The binder, a nanobody, covers a mostly helical patch near the N-terminus of its target, a DUF7662 domain-containing protein from an unclassified Paenibacillus. The patch spans two helical stretches, an adjoining loop and a bit of strand, with nonpolar side chains among polar and charged ones. Nothing here is measured: every structure and outcome is a computer prediction.

Target sequence: MFKFENISRVLQLTDNNQATLKIEHLNELVKEIDPDGFPNSAYDKSWRTWWSNNKSSPKRQCHAWLSVGWQTDVSKSKQGEYITFIRE

Starting nanobody: EVQLVESGGGLVQPGGSLRLSCAASGYTSSISAMGWYRQAPGKGREFVAAIYRGPVTLYADSVKGRFTISRDNSKNTVYLQMNSLRAEDTAVYYCAADVNFRGTFDYWGQGTQVTVSS

Predicted structure:
């Protein structure tokens, strides 16, 4: 099962084109599948890269939100606190 | 399967508050998210708020900052606290449930009327 699958399911439940979600809350969803939750790079100074929409690997976390038509917008996000997701 | 019953609707003046409740019964252990939708006369049903397993919450932009969704510790009852109500909030409010992390609301209550009028 994809570690980040529950992020996809949350984003599918809204009609909004923008969703700002607390990272600690998203971490609880990830922990239902993998108890280790998010890696340190989701929180540390590399967080913009970690939350990016780069599809360089099929196992990257971005497939969780890209597969359901959403993208992250790190310019509307805050390190260690919240991530903003957008879609058209 | 899952049954949902809303309560707490009523008539309130602009600027007022209401608290809606949604009680779930049946196979409630399968519920992965609960949410609220509303439908005004002559309009389609629109998303209001949702609460996913854990504390993940989502809000429509039109209600953000005014409405709060929460869940009791038994996890079978969801609340919508509605503050600073406006005439535009007048609608039938429906509770909905997603089961087994499907990402779709397949179960719906019968609705409770909220009327915001002077």
């Amino acid at each position: 099962m994809f570690k980040f699958e529950n992020i996809s399911r949350v984003l599918q439940l809204t009609d909004n084109n923008q969703a700002t979600l607390k990272i600690e809350h998203l971490n609880e969803l990830v922990k239902e599948i993998d108890p280790d939750g998010f890696p340190n790079s989701a929180y540390d100074k590399s967080w913009r890269t970690w939350w990016s929409n780069n599809k360089s690997s099929p196992k990257r976390q971005c497939h969780a939100w890209l597969s359901v038509g959403w993208q992250t917008d790190v310019s509307k996000s805050k390190q260690g606190e919240y991530i903003t997701f957008i879609r058209e | 399967e899952v049954q949902l019953v809303e309560s707490g609707g009523g008539l309130v003046q602009p600027g007022g508050s209401l608290r809606l409740s949604c009680a779930a019964s049946g196979y409630t252990s399968s519920i992965s998210a609960m949410g609220w939708y509303r439908q005004a006369p002559g309009k389609g049903r629109e998303f209001v708020a949702a609460i996913y397993r854990g504390p993940v919450t989502l809000y429509a932009d039109s209600v953000k900052g005014r409405f709060t969704i929460s869940r009791d510790n038994s996890k079978n009852t969801v609340y919508l606290q509605m503050n600073s109500l406006r005439a535009e909030d007048t609608a039938v409010y429906y509770c909905a449930a997603d089961v087994n992390f499907r990402g779709t609301f397949d179960y719906w209550g019968q609705g409770t009327q909220v009327t915001v009028s002077s």

Numbering is sequential along each chain, so it may differ from antibody numbering schemes. All mutations are in the nanobody, and each candidate is built on and compared with the incumbent, the best design so far.

The first candidate combines Y52K and L58P in CDR2. Y52 lies against the target's R9, V10, L13 and L29, and L58 against its V10, T14 and L21. The pair is disfavored by the calculation, and no reliable binding mode emerges. Burying a charge among nonpolar residues could be costly, as could forcing proline into the backbone, but the two effects cannot be separated.

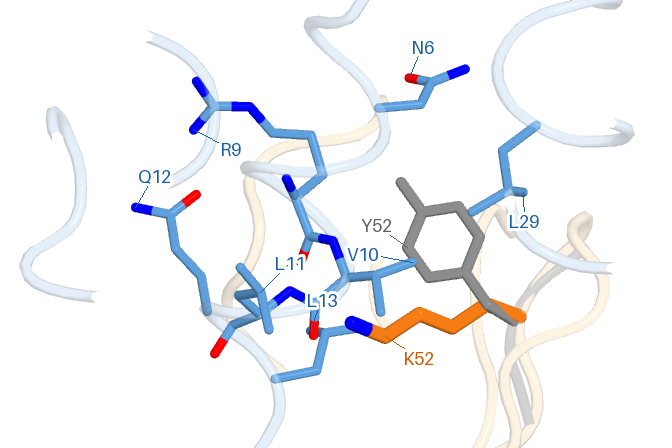
Y52K laid onto the earlier design's pose near target R9, V10, L13 and L29, with the old side chain gray, the new one orange and the target's residues blue. In every panel, a dashed line is a polar contact in that particular model; a bond that most other predictions lack is treated as absent in the text.

Next is R53H, at a CDR2 arginine that rests against the target's E32 and forms a salt bridge with it. This comes out behind in the prediction, with the nanobody's placement uncertain. Histidine is shorter and mostly neutral, so it probably cannot maintain the charge pair.

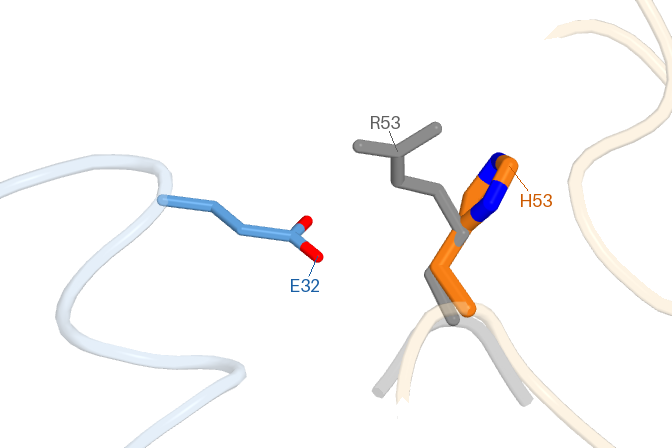
R53H beside target E32.

Y52Q changes only the tyrosine that covers the target's R9, V10, L13 and L29. The calculation disfavors it and settles on no clear arrangement. A flexible amide is likely a poor substitute for a flat ring on these largely nonpolar side chains.

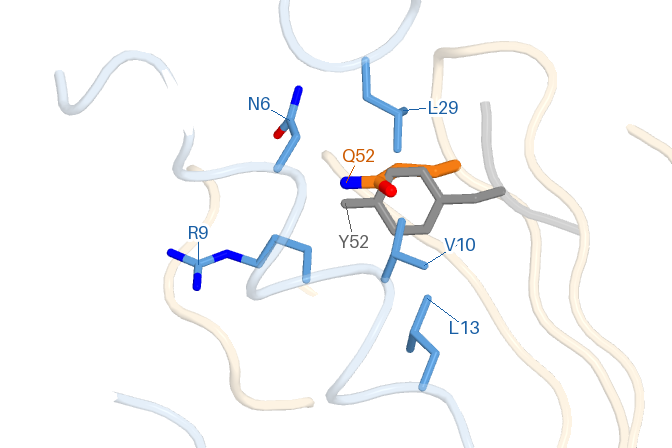
Y52Q with target N6, R9, V10, L13 and L29.

In CDR3, F101G removes a ring that leans on the target's N6. It comes out ahead in the prediction and becomes the incumbent. The glycine only grazes the target's R9, so added packing is not the explanation. Perhaps the loop fits better with less bulk or a more flexible backbone.

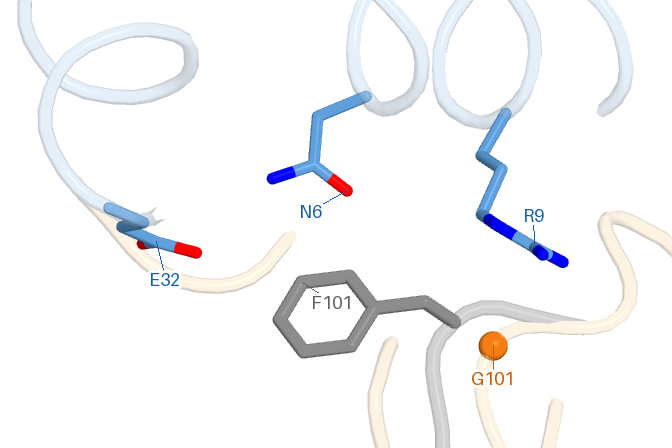
F101G near target N6, R9 and E32.

G101L and T104R then enlarge two CDR3 residues that just brush the target, at R9 and L13 respectively. This candidate is disfavored by the calculation and has no dependable docked structure. Leucine may crowd the loop, or arginine may sit badly near the target's L13 and positive R9.

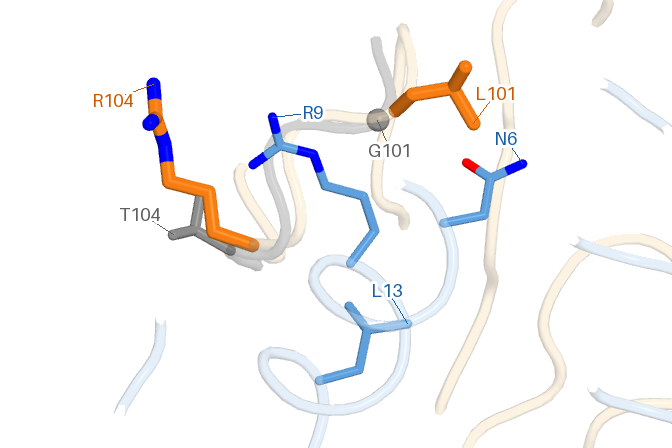
G101L and T104R near target N6, R9 and L13.

Y52F and P55I are tried together in CDR2. In the incumbent, Y52 hydrogen-bonds to the target's N6 on top of its usual packing, while P55 touches the target's H25 and E28. The prediction puts the pair ahead, and both are carried forward.

F52 gives up the hydrogen bond but packs against N6 and keeps the other contacts, and I55 extends to the target's L29. The nanobody's V56 also meets target L21, while its R53 moves close to the like-charged target R9. Fuller nonpolar coverage is a plausible reason for the gain, though neither mutation can be credited alone.

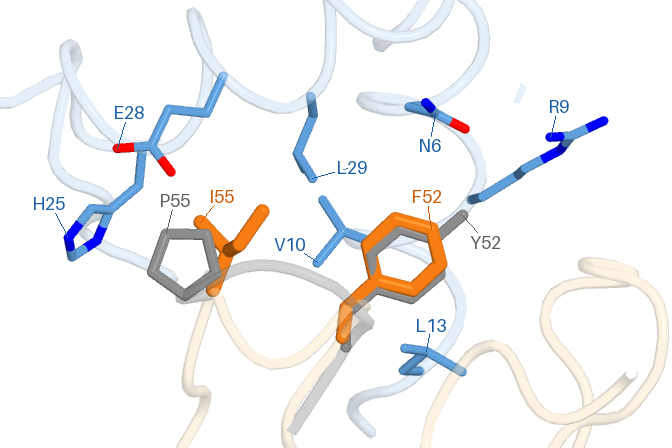
Y52F and P55I against target N6, R9, V10, L13, H25, E28 and L29.

The next candidate carries R53T and G103R. R53 pairs with the target's E32, touches its L29 and sits near its R9, while G103 in CDR3 skims the target's R9, Q12 and L13. The result comes out far behind in the prediction. T53 still touches E32 but has no charge to pair with it, and I55 loses target L29. R103 makes its own salt bridge to the target's E5 and lies against R9. As with R53H, losing the E32 pairing is a likely cost, although R103 may contribute.

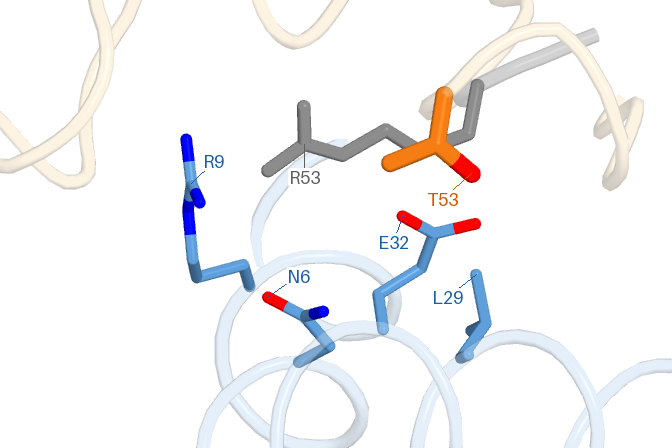
R53T with target N6, R9, L29 and E32.

L58Y puts an aromatic ring in place of the leucine now touching the target's V10 and T14. It is disfavored by the calculation. The tyrosine keeps both contacts and adds a hydrogen bond to the V10 backbone, but the nanobody's A33 loses target L13 and its framework F47 loses target T14. The larger ring seems to win its bond at the expense of its neighbors' packing.

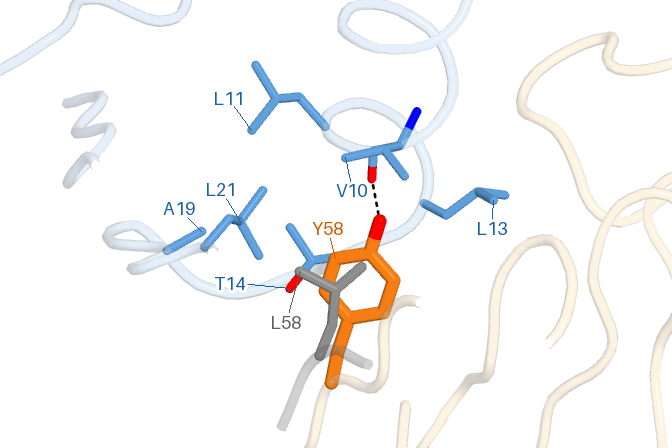
L58Y near target V10, L13, T14 and L21.

A50F and L58K change a CDR2 alanine that hardly reaches the target's L13, along with the leucine on its V10 and T14. The calculation strongly disfavors them and finds no convincing way to seat the nanobody. Phenylalanine may be too big for the space, lysine may be too polar for it, or both.

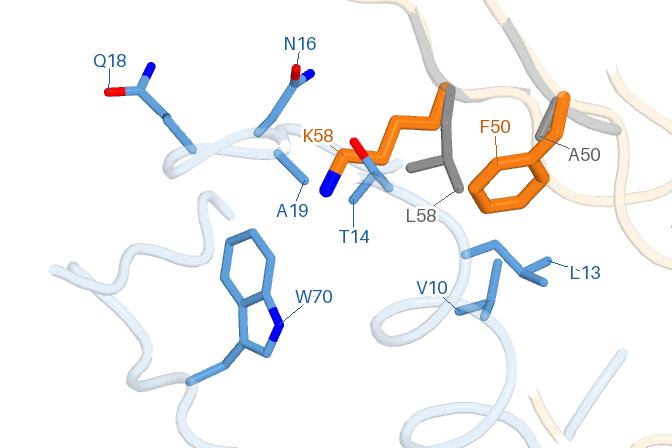
A50F and L58K laid onto the earlier design's pose near target V10, L13, T14 and N16.

With F52H and L58I, the residues replaced are the ring spanning the target's N6, R9, V10, L13 and L29 and, again, the leucine on V10 and T14. This candidate comes out about level in the prediction, so the incumbent stays. H52 retains all of those contacts except R9, I58 adds target L21, and the nanobody's G101 loses a backbone hydrogen bond to R9. Keeping a ring at 52 and an aliphatic group at 58 appears tolerable, though a gain and a loss could be canceling.

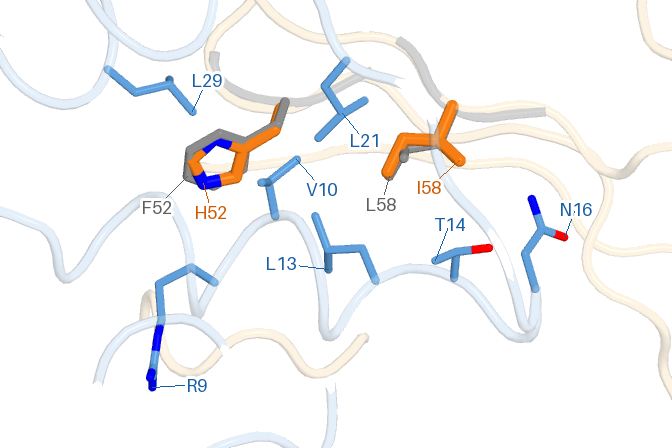
F52H and L58I with target R9, V10, L13, T14, L21 and L29.

I55Q and Y59N put amides at two CDR2 positions. I55 covers the target's H25, E28 and L29, and Y59 makes a backbone hydrogen bond with the target's N16. They come out far behind in the prediction, leaving no trustworthy complex. Asparagine could in principle keep a backbone bond, which casts suspicion on the loss of the nonpolar isoleucine, but this candidate alone cannot settle it.

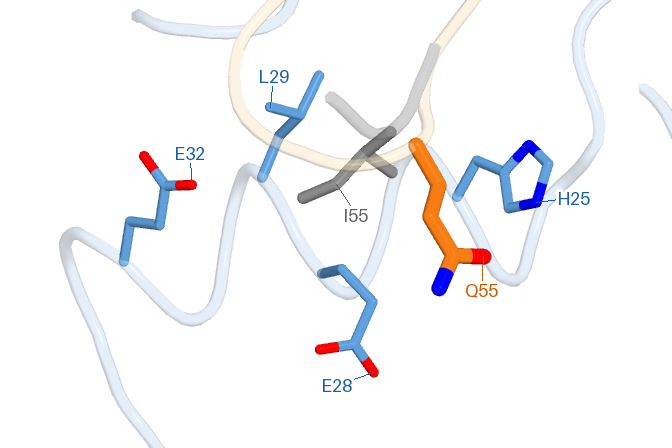
I55Q near target H25, E28, L29 and E32.

S29F and T57E follow. The nanobody's S29, in CDR1, has no consistent contact with the target, and T57 in CDR2 only brushes target L21. The pair is favored by the calculation and joins the incumbent. Neither new side chain holds a contact. Elsewhere, I55 gains a backbone hydrogen bond to target H25 and L58 reaches target L13, while V56 loses target L21 and H25. CDR2 may have resettled, but the contacts give no clear cause.

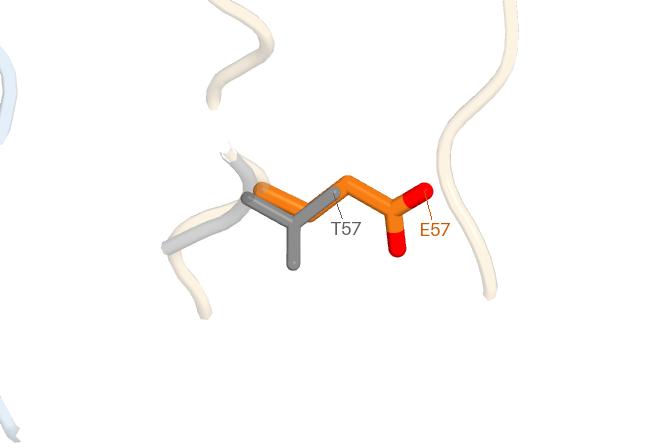
T57E, with no target residue close enough to be drawn.

G54N alters a CDR2 glycine that makes no lasting contact with the target. In the prediction it comes out ahead, and it is kept. The asparagine also stays off the target, and R53 loses its contact with target L29, so the contacts do not explain the gain. Asparagine can adopt turn conformations typical of glycine while being less flexible, which might steady the loop.

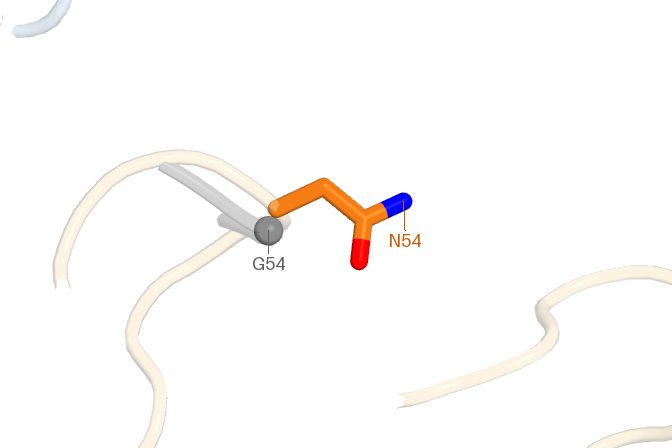
G54N, with no target residue near enough to show.

Then come I55L and R102S. I55 packs against the target's H25, E28 and L29 and has its backbone bond to H25, while R102 in CDR3 grazes the target's Q12. The calculation disfavors this combination. Both replacements keep the same contacts, so the cause is not visible there. It could be the different branching of leucine or the loss of the arginine.

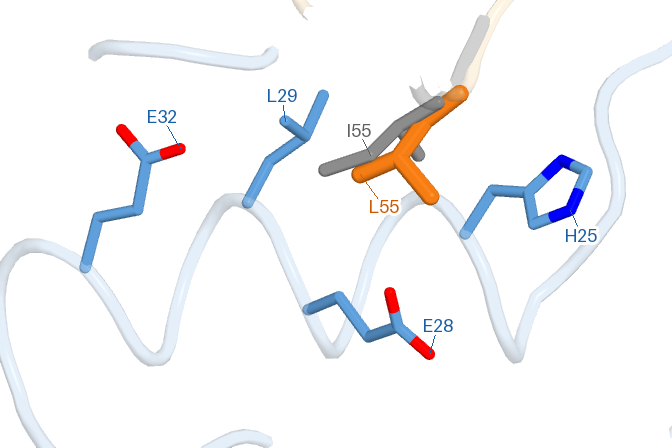
I55L against target H25, E28, L29 and E32.

I55R swaps the same isoleucine, on the target's H25, E28 and L29, for a long, charged side chain. It is heavily disfavored by the calculation. Despite the acidic target residues E28 and E32 nearby, the arginine holds no stable contact. This spot seems to need compact nonpolar packing more than an opposite charge.

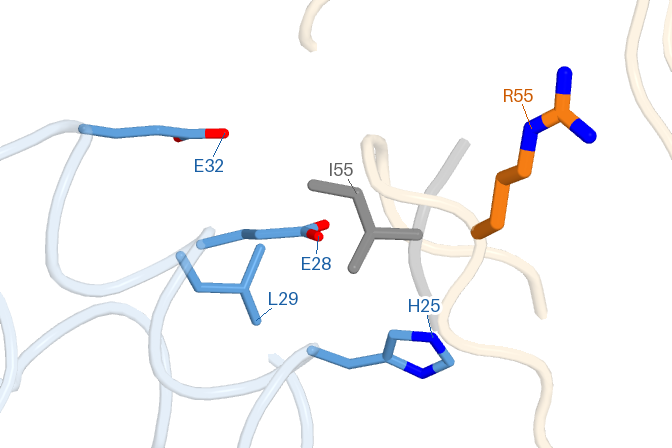
I55R near target H25, E28, L29 and E32.

A50N gives a polar side chain to the alanine at the edge of the target's L13. The prediction places it behind the incumbent. N50 hydrogen-bonds to the L13 backbone, and the nanobody's L58 and D98 pick up target L21 and L13 respectively, but A33 loses L13. The new bond may not repay the cost of stripping water from an amide in a tight space.

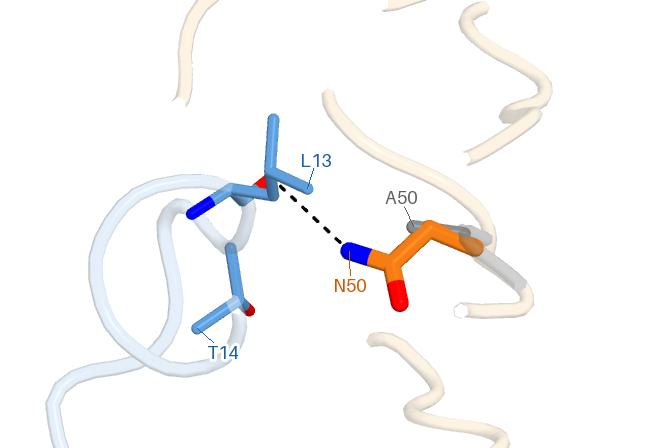
A50N beside target L13 and T14.

I55Q is now tested alone, replacing the isoleucine across the target's H25, E28 and L29. It comes out far behind in the prediction. The glutamine keeps its packing and backbone bond with H25 but loses E28 and L29, although R53 regains L29. This mutation is therefore harmful without Y59N, probably because the amide covers the helix surface poorly.

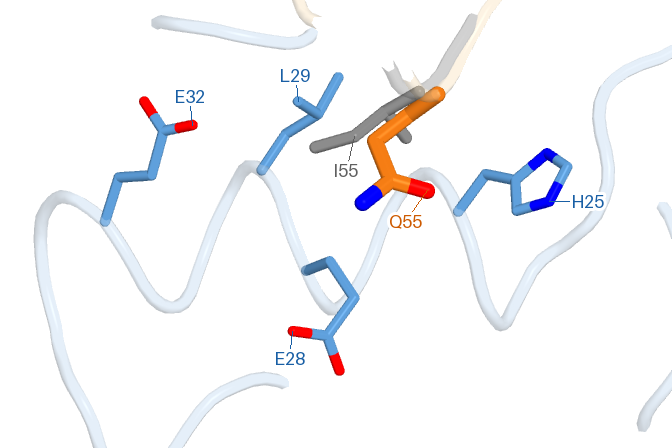
I55Q with target H25, E28, L29 and E32.

The best design overall is the incumbent left by G54N, carrying S29F, Y52F, G54N, P55I, T57E and F101G. It comes out far ahead of the start in the prediction, and its interface is modelled with confidence.

Final nanobody: EVQLVESGGGLVQPGGSLRLSCAASGYTFSISAMGWYRQAPGKGREFVAAIFRNIVELYADSVKGRFTISRDNSKNTVYLQMNSLRAEDTAVYYCAADVNGRGTFDYWGQGTQVTVSS

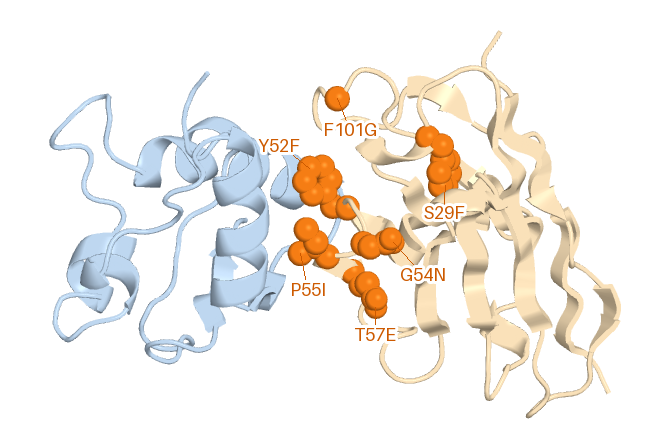
The whole final complex, with the target pale blue, the binder pale orange and side chains that differ from the start as orange spheres.

For this target, the predictions favor an interface centered on CDR2. They favor a ring at nanobody position 52 over the target's V10, L13 and L29, arginine at 53 to pair with target E32, and a compact nonpolar residue, best seen with isoleucine, at 55 against target H25, E28 and L29. Leucine, or possibly isoleucine, suits 58 beside target T14, and small residues suit 50 and 101. Around this core, the nanobody's A33 and F105 pack against target L13, its F47 covers target T14 and D15, and backbone hydrogen bonds link its I55, Y59 and G101 to target H25, N16 and R9 respectively.

The calculation disfavors flexible polar or charged side chains at 52 and 55, giving up the E32 salt bridge, and extra bulk at 50 or 58, even when it brings a new hydrogen bond. Positions off the contact surface, such as 54, can also help in the prediction, for reasons the contacts leave open.